Changing a nanobody against a bacterial transglycosylase

The target was a bacterial transglycosylase, or possibly one domain of it: MKVTCDGCNKAFDPTNKMLIEHRMQGDLIEVYFNCPICKKKHHVCWHNSETKNLQKLIHKAENAKDGEKVAEYRDKLKTAMDKLNNRT

The starting nanobody, numbered sequentially along the chain: EVQLQASGGGLVQPGGSLRLSCAASGIILNLSDMSWYRQAPGKQREVVATIRSFGSTNYQDSVEGRFTISRDMAKNTVYLQMNSLKPEDTAVYFCNAFDQAKRFEDYWGQGTQVTVSS

Co-folded model of the target and the binder:
Amino acid sequence: MKVTCDGCNKAFDPTNKMLIEHRMQGDLIEVYFNCPICKKKHHVCWHNSETKNLQKLIHKAENAKDGEKVAEYRDKLKTAMDKLNNRT
Amino acid sequence: EVQLQASGGGLVQPGGSLRLSCAASGIILNLSDMSWYRQAPGKQREVVATIRSFGSTNYQDSVEGRFTISRDMAKNTVYLQMNSLKPEDTAVYFCNAFDQAKRFEDYWGQGTQVTVSS
Repeated sequence: MKVTCDGCNKAFDPTNKMLIEHRMQGDLIEVYFNCPICKKKHHVCWHNSETKNLQKLIHKAENAKDGEKVAEYRDKLKTAMDKLNNRT
Repeated sequence: EVQLQASGGGLVQPGGSLRLSCAASGIILNLSDMSWYRQAPGKQREVVATIRSFGSTNYQDSVEGRFTISRDMAKNTVYLQMNSLKPEDTAVYFCNAFDQAKRFEDYWGQGTQVTVSS
């Protein structure tokens, strides 16, 4: 599935390997990617220590085969991400 | 809009094989964890297999070695190859996507019935 860059108006296939995390001040992490064609920076989302820890907890729950914990942590992660990224 | 369309269920004898397909639209498989869940009558829905956005896999113990989750990026489709089927595998099977990039939301497909009966 392709995404179109609004800088060069060209399409590309996004991957997880394109995502860059940059630690900012105040317990804030920016996730972004650079267009593979024109190199324009595209902001994806903000993370912080809480949301990163929730990602780790989901992974641990998956490895432990604990489906109830996976569902719980996914819901908590969504709520925390919505707050951090001003989504409602 | 995200849509997940599961198919490939049916009636099969013990020891048989089926391949389930989950055609996805509105999501990017490289940025999502994709899972198959199943729900047998009178039981809670349980995760069967997961393929993570980076490609690693995880299986429920009762299906490991018999089931294989895979994906085809060109078709934006996830598969569950089910071999050596047992009556205990009888359930409705559901496709699930969890966005790992931006929204961190679950999306669910409609179920497909798998029945293993002699």

All structures and outcomes here were computed, and none was measured in an experiment.

The first candidate, L31Y/F54Y/F98G, was a far poorer predicted binder than the starting design. Originally, the nanobody's Leu31 and Phe54 both rested against target Asn16, with Leu31 also touching Pro14, while Phe98 in CDR3 lay against target Ile58, Arg74 and Leu77. Glycine removed that last side chain entirely, a plausible cost, but the new complex was too uncertain to show which change mattered. The start remained the working design.

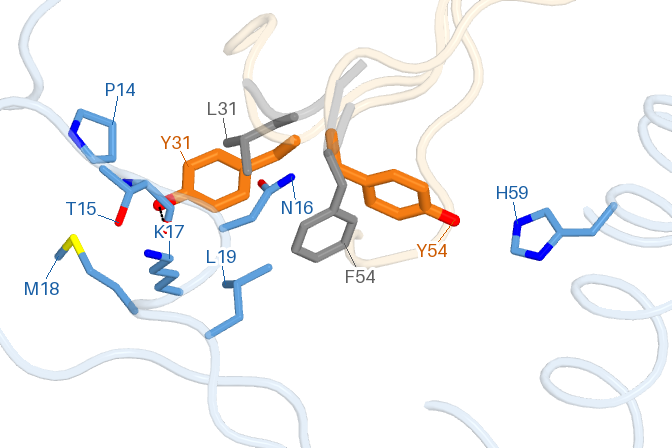
L31Y and F54Y near target Pro14, Asn16 and Leu19, with old side chains in gray, new ones in orange and target residues in blue. These views use one predicted model apiece and draw its polar contacts as dashes; the discussion ignores those that don't recur across predictions.

I27F/F98Q was expected to be a weaker binder. Nanobody position 27 only grazed target Met1 with either side chain, whereas Gln98 kept none of the phenylalanine's contacts, perhaps because a polar amide suits that greasy patch poorly. The nanobody also settled differently: its Ser35 and Tyr37 formed hydrogen bonds to target Arg74, while Asn30 lost its backbone hydrogen bond with target Asn16 and Arg52 lost its packing against target His59.

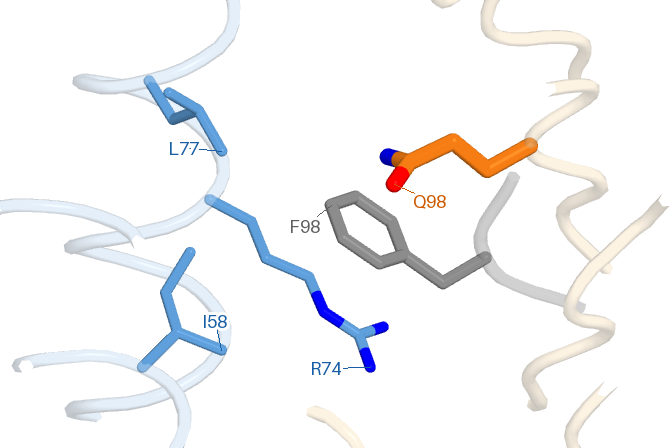
F98Q among target Ile58, Arg74 and Leu77.

With I27D/I28V, both in CDR1, the nanobody became a much poorer predicted binder. Its Ile28 had covered target Met1 and Pro14, with Ile27 at the fringe. Valine offers less nonpolar surface, and aspartate brings a charge next door. Either might have loosened this edge, though no reliable complex emerged to check.

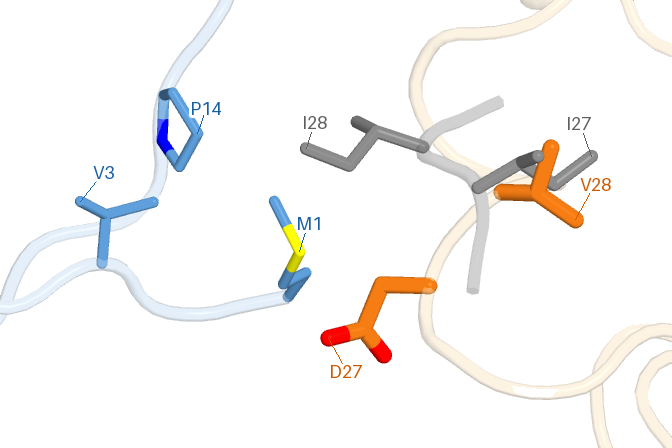
I28V and I27D beside target Met1, Val3 and Pro14.

Next came F54Y/F98Y/R103Q, expected to be a far weaker binder. The nanobody's Arg103 had only brushed target Lys78 and Arg87, so it had little direct contact to lose. Each tyrosine added a hydroxyl to a ring already packed against the target, where it might have lacked room or a partner. The binding arrangement was unresolved, leaving that a guess.

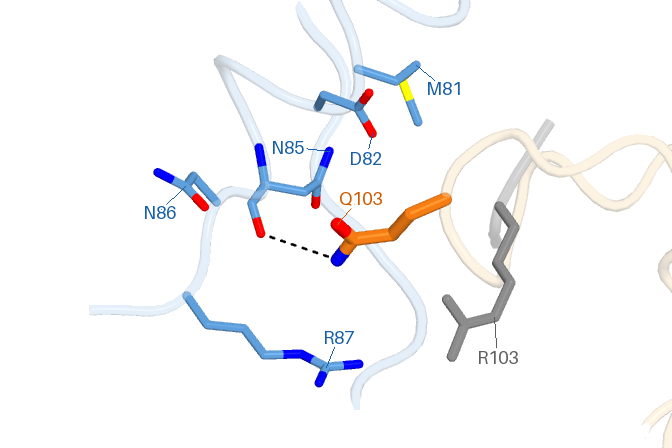
R103Q near target Met81, Asp82 and Arg87.

L31Y/K102I/D106S also gave a much poorer predicted binder, with no dependable placement on the target. The nanobody's Asp106 had formed a salt bridge with target Arg74, which neutral serine cannot reproduce. Its Lys102 had bonded to target Arg87 through a backbone hydrogen bond, which isoleucine could in principle retain. The missing charge or the extra bulk at position 31 could have contributed.

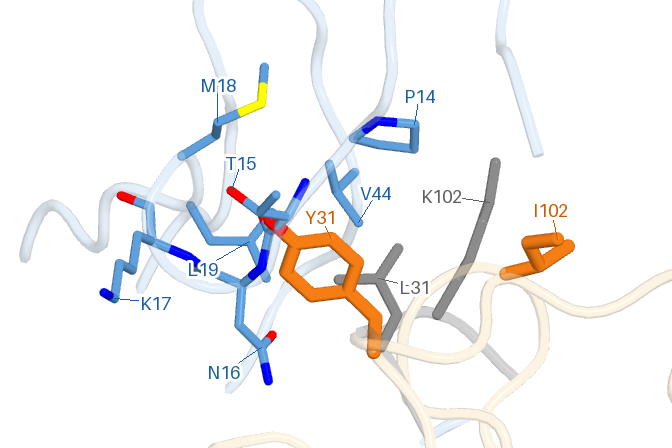
L31Y and K102I laid onto the earlier design's pose, with target Pro14, Asn16, Leu19 and Val44.

The pair Y59A/D106N was expected to be a weaker binder than the working design. Nanobody position 59 kept its backbone hydrogen bond with target Lys65 even as alanine. At position 106, the salt bridge to target Arg74 became a hydrogen bond. Asparagine has nearly the shape of aspartate without the charge, so reduced attraction is a reasonable explanation, although removing the tyrosine ring may also have mattered.

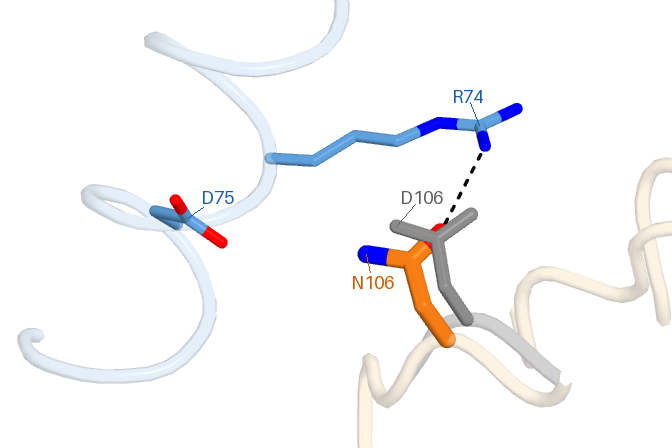
D106N facing target Arg74 and Asp75.

G26F/Y59W was a far poorer predicted binder. The nanobody's Gly26 had been in marginal contact with target Met1, and Tyr59 had a backbone hydrogen bond with target Lys65. Those contacts do not explain the loss, and the new complex could not be modelled reliably. Glycine allows backbone shapes that phenylalanine resists, so a distorted CDR1 is one possibility.

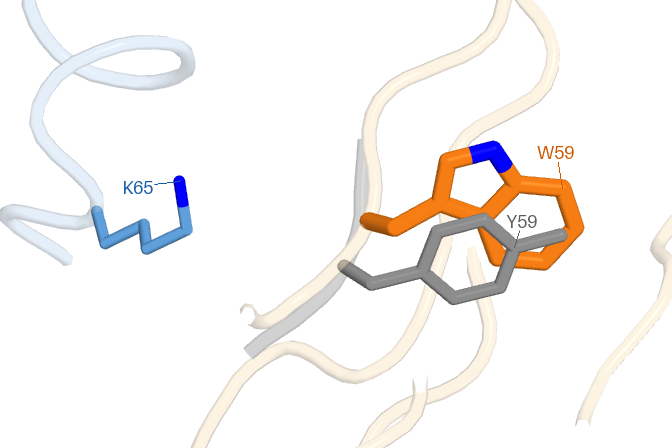
Y59W next to target Lys65.

For N30Q/F104K, the expectation was a much weaker binder. The nanobody's Asn30 had lain against target Thr15 and made a backbone hydrogen bond with Asn16. Its Phe104 had nestled among target His47, Leu77 and Met81. Lysine would bring a positive charge into that largely nonpolar site, which seems unfavorable, but no trustworthy arrangement was found.

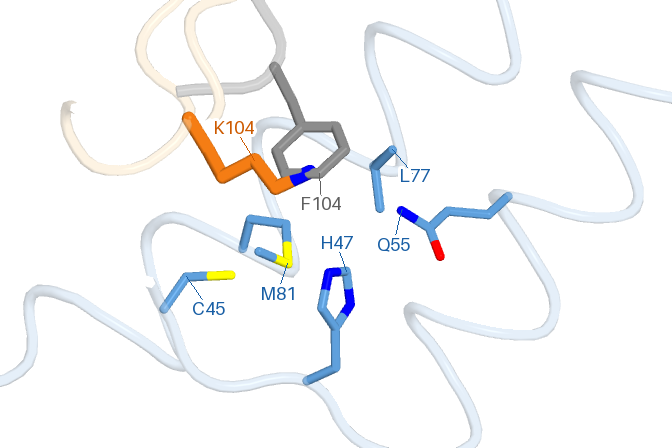
F104K among target His47, Gln55, Leu77 and Met81.

I27P/F104M produced a far poorer predicted binder whose position on the target was uncertain. Methionine kept nanobody position 104 hydrophobic but gave up the flat ring that had met target His47, Leu77 and Met81. Hydrophobicity alone may not suffice there. However, proline at position 27 restricts the CDR1 backbone and could equally have been responsible.

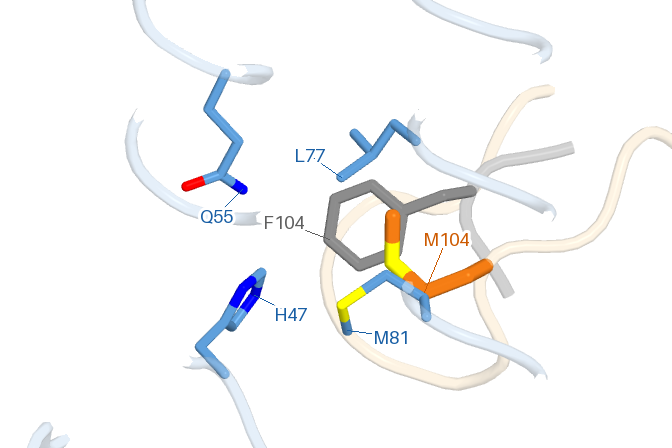
F104M with target His47, Gln55, Leu77 and Met81.

The candidate N30Y/L31N/F98W was expected to be a far weaker binder. It altered two CDR1 residues lying along target Pro14 to Asn16, enlarging one and making the other polar. It also put a larger ring where the nanobody's Phe98 had met target Ile58, Arg74 and Leu77. Crowding or lost nonpolar contact could account for the result, but the model was too doubtful to say.

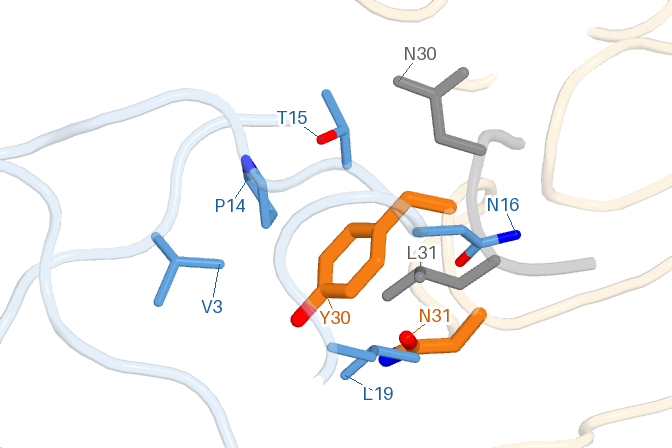
N30Y and L31N near target Pro14, Thr15 and Asn16.

N30K/F54I was a much poorer predicted binder as well, again without a credible complex. Both original nanobody residues had engaged target Asn16, Asn30 through a backbone hydrogen bond and Phe54 through packing. A long, charged lysine and a branched isoleucine may have fitted that surface less well, though their effects could not be separated.

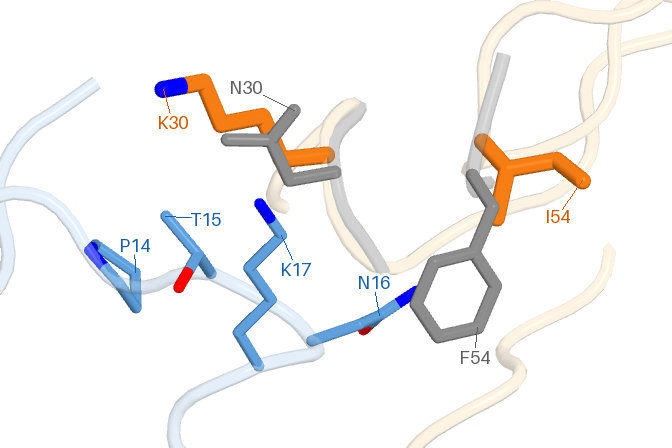
N30K and F54I around target Thr15, Asn16 and Lys17.

Combining I27Y/F54H/F104Q gave what was expected to be a much weaker binder. The changes enlarged a peripheral nanobody residue, placed a more polar ring by target Asn16, and removed the ring beside target Leu77 and Met81. Glutamine would probably cover those nonpolar side chains poorly, but the contacts of this candidate could not be established.

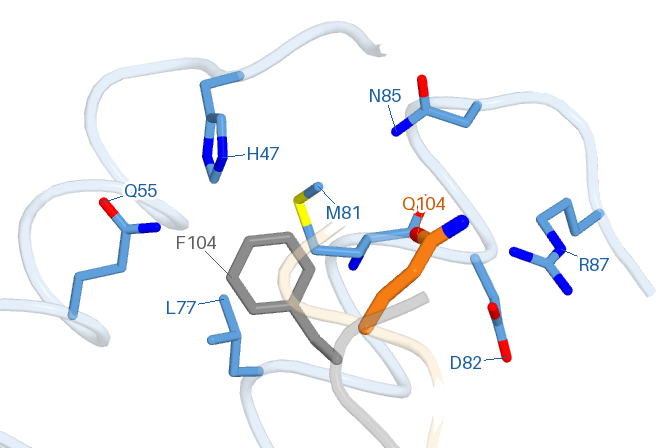
F104Q near target His47, Gln55, Leu77 and Met81.

N30Q/R103Q was a far poorer predicted binder, with no convincing fit to the target. Glutamine lengthens the nanobody's Asn30 by just one carbon, and Arg103 had hardly met the target, so the old contacts offer little explanation. Either residue might have helped to shape its loop. None of the changes so far was carried forward.

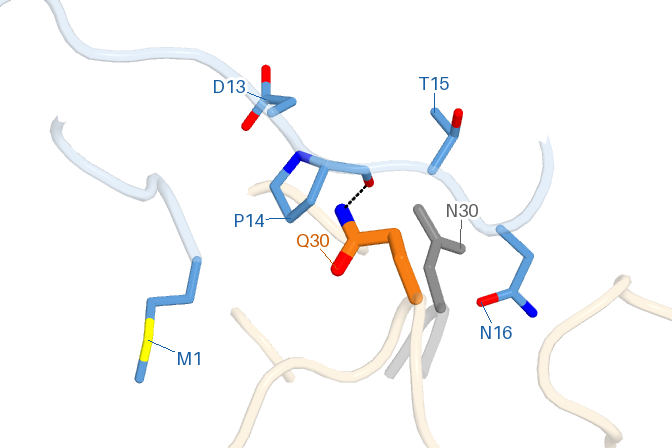
N30Q beside target Pro14, Thr15 and Asn16.

Q100T/F104Y/D106E, all in CDR3, was expected to be a far stronger binder and became the working design. The nanobody's Tyr104 preserved the packing against target His47, Leu77 and Met81 and added hydrogen bonds to His47 and Gln55. This site offers nonpolar surface for a ring and polar partners for a hydroxyl, which plausibly suits tyrosine.

Meanwhile, the nanobody's Glu106 maintained the salt bridge to target Arg74, Thr100 made no lasting contact where glutamine had skimmed target Gln55, and Lys102 gained contact with target Val44. Tyr104 offers the most visible explanation, but the gain belongs to the three changes together.

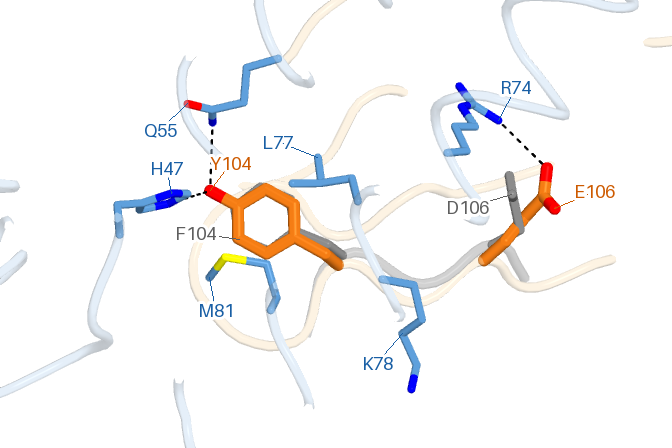
F104Y and D106E with target His47, Gln55, Arg74, Leu77 and Met81.

Adding N58I/A101F to that working design made a better predicted binder, and both changes were kept. In CDR2, Ile58 traded asparagine's hydrogen bond to the backbone of target Glu62 for packing against Glu62 and Lys65, whose charged side chains have nonpolar stems. In CDR3, Phe101 pressed against target Leu19 and Val44, which alanine had scarcely reached. Both changes probably buried more nonpolar surface. Elsewhere, the nanobody's Arg52 gained a hydrogen bond to the backbone of target His59, and its Asp61 lost packing against target Lys65 while retaining their salt bridge.

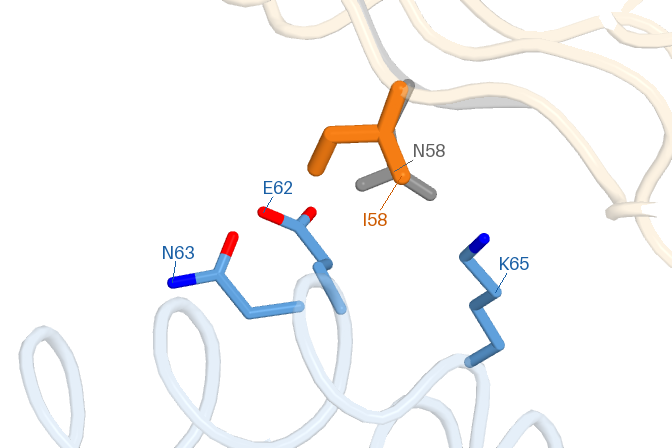
N58I against target Glu62, Asn63 and Lys65.

F54D/E105R was expected to bind about as well as the working design, which was retained. The nanobody's Asp54 no longer held contact with target Asn16, and Asn30 and Ser53 lost their backbone hydrogen bonds with that residue. Arg105 gave up glutamate's salt bridge to target Lys78 and lay against it despite their shared positive charge, but found a new partner in target Asp82. The nanobody's Phe98 also picked up contact with target Ile58. Gains and losses may have cancelled.

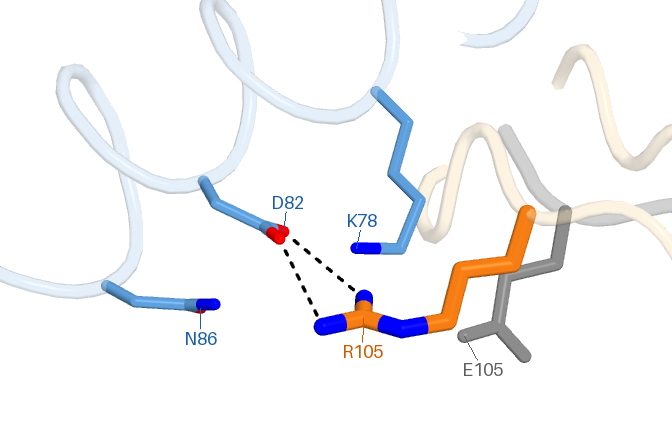
E105R near target Lys78, Asp82 and Asn86.

The best design overall carried N58I/Q100T/A101F/F104Y/D106E. It was a far better predicted binder than the start, with a confidently modelled interface.

Its sequence was: EVQLQASGGGLVQPGGSLRLSCAASGIILNLSDMSWYRQAPGKQREVVATIRSFGSTIYQDSVEGRFTISRDMAKNTVYLQMNSLKPEDTAVYFCNAFDTFKRYEEYWGQGTQVTVSS

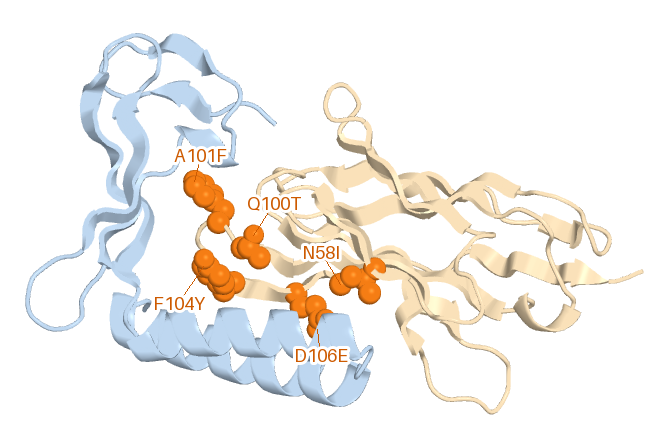
The final complex, with the target in pale blue, the nanobody in pale orange and side chains that differ from the start as orange spheres.

For this target, the predictions favored aromatic side chains in CDR3: Phe98 against target Arg74 and Leu77, Phe101 against Leu19 and Val44, and Tyr104 against Leu77 and Met81, with its hydrogen bonds to His47 and Gln55. They also favored an acidic residue at nanobody position 106, facing target Arg74. In CDR2, the preferred design paired Arg52 with target His59, Glu62 and Asn63 and laid a nonpolar Ile58 along target Glu62 and Lys65, with framework Asp61 supplying a salt bridge to that lysine. In CDR1, it kept Ile28, Asn30 and Leu31 against the surface formed by target Met1, Pro14 and Asn16.

The predictions argued against disturbing CDR1, replacing Phe98, removing the ring at position 104 or neutralizing position 106. Nanobody positions 54 and 105 appeared more flexible, at least when changed together to aspartate and arginine. Because every candidate combined changes, these preferences are inferences about the pattern rather than verdicts on single residues.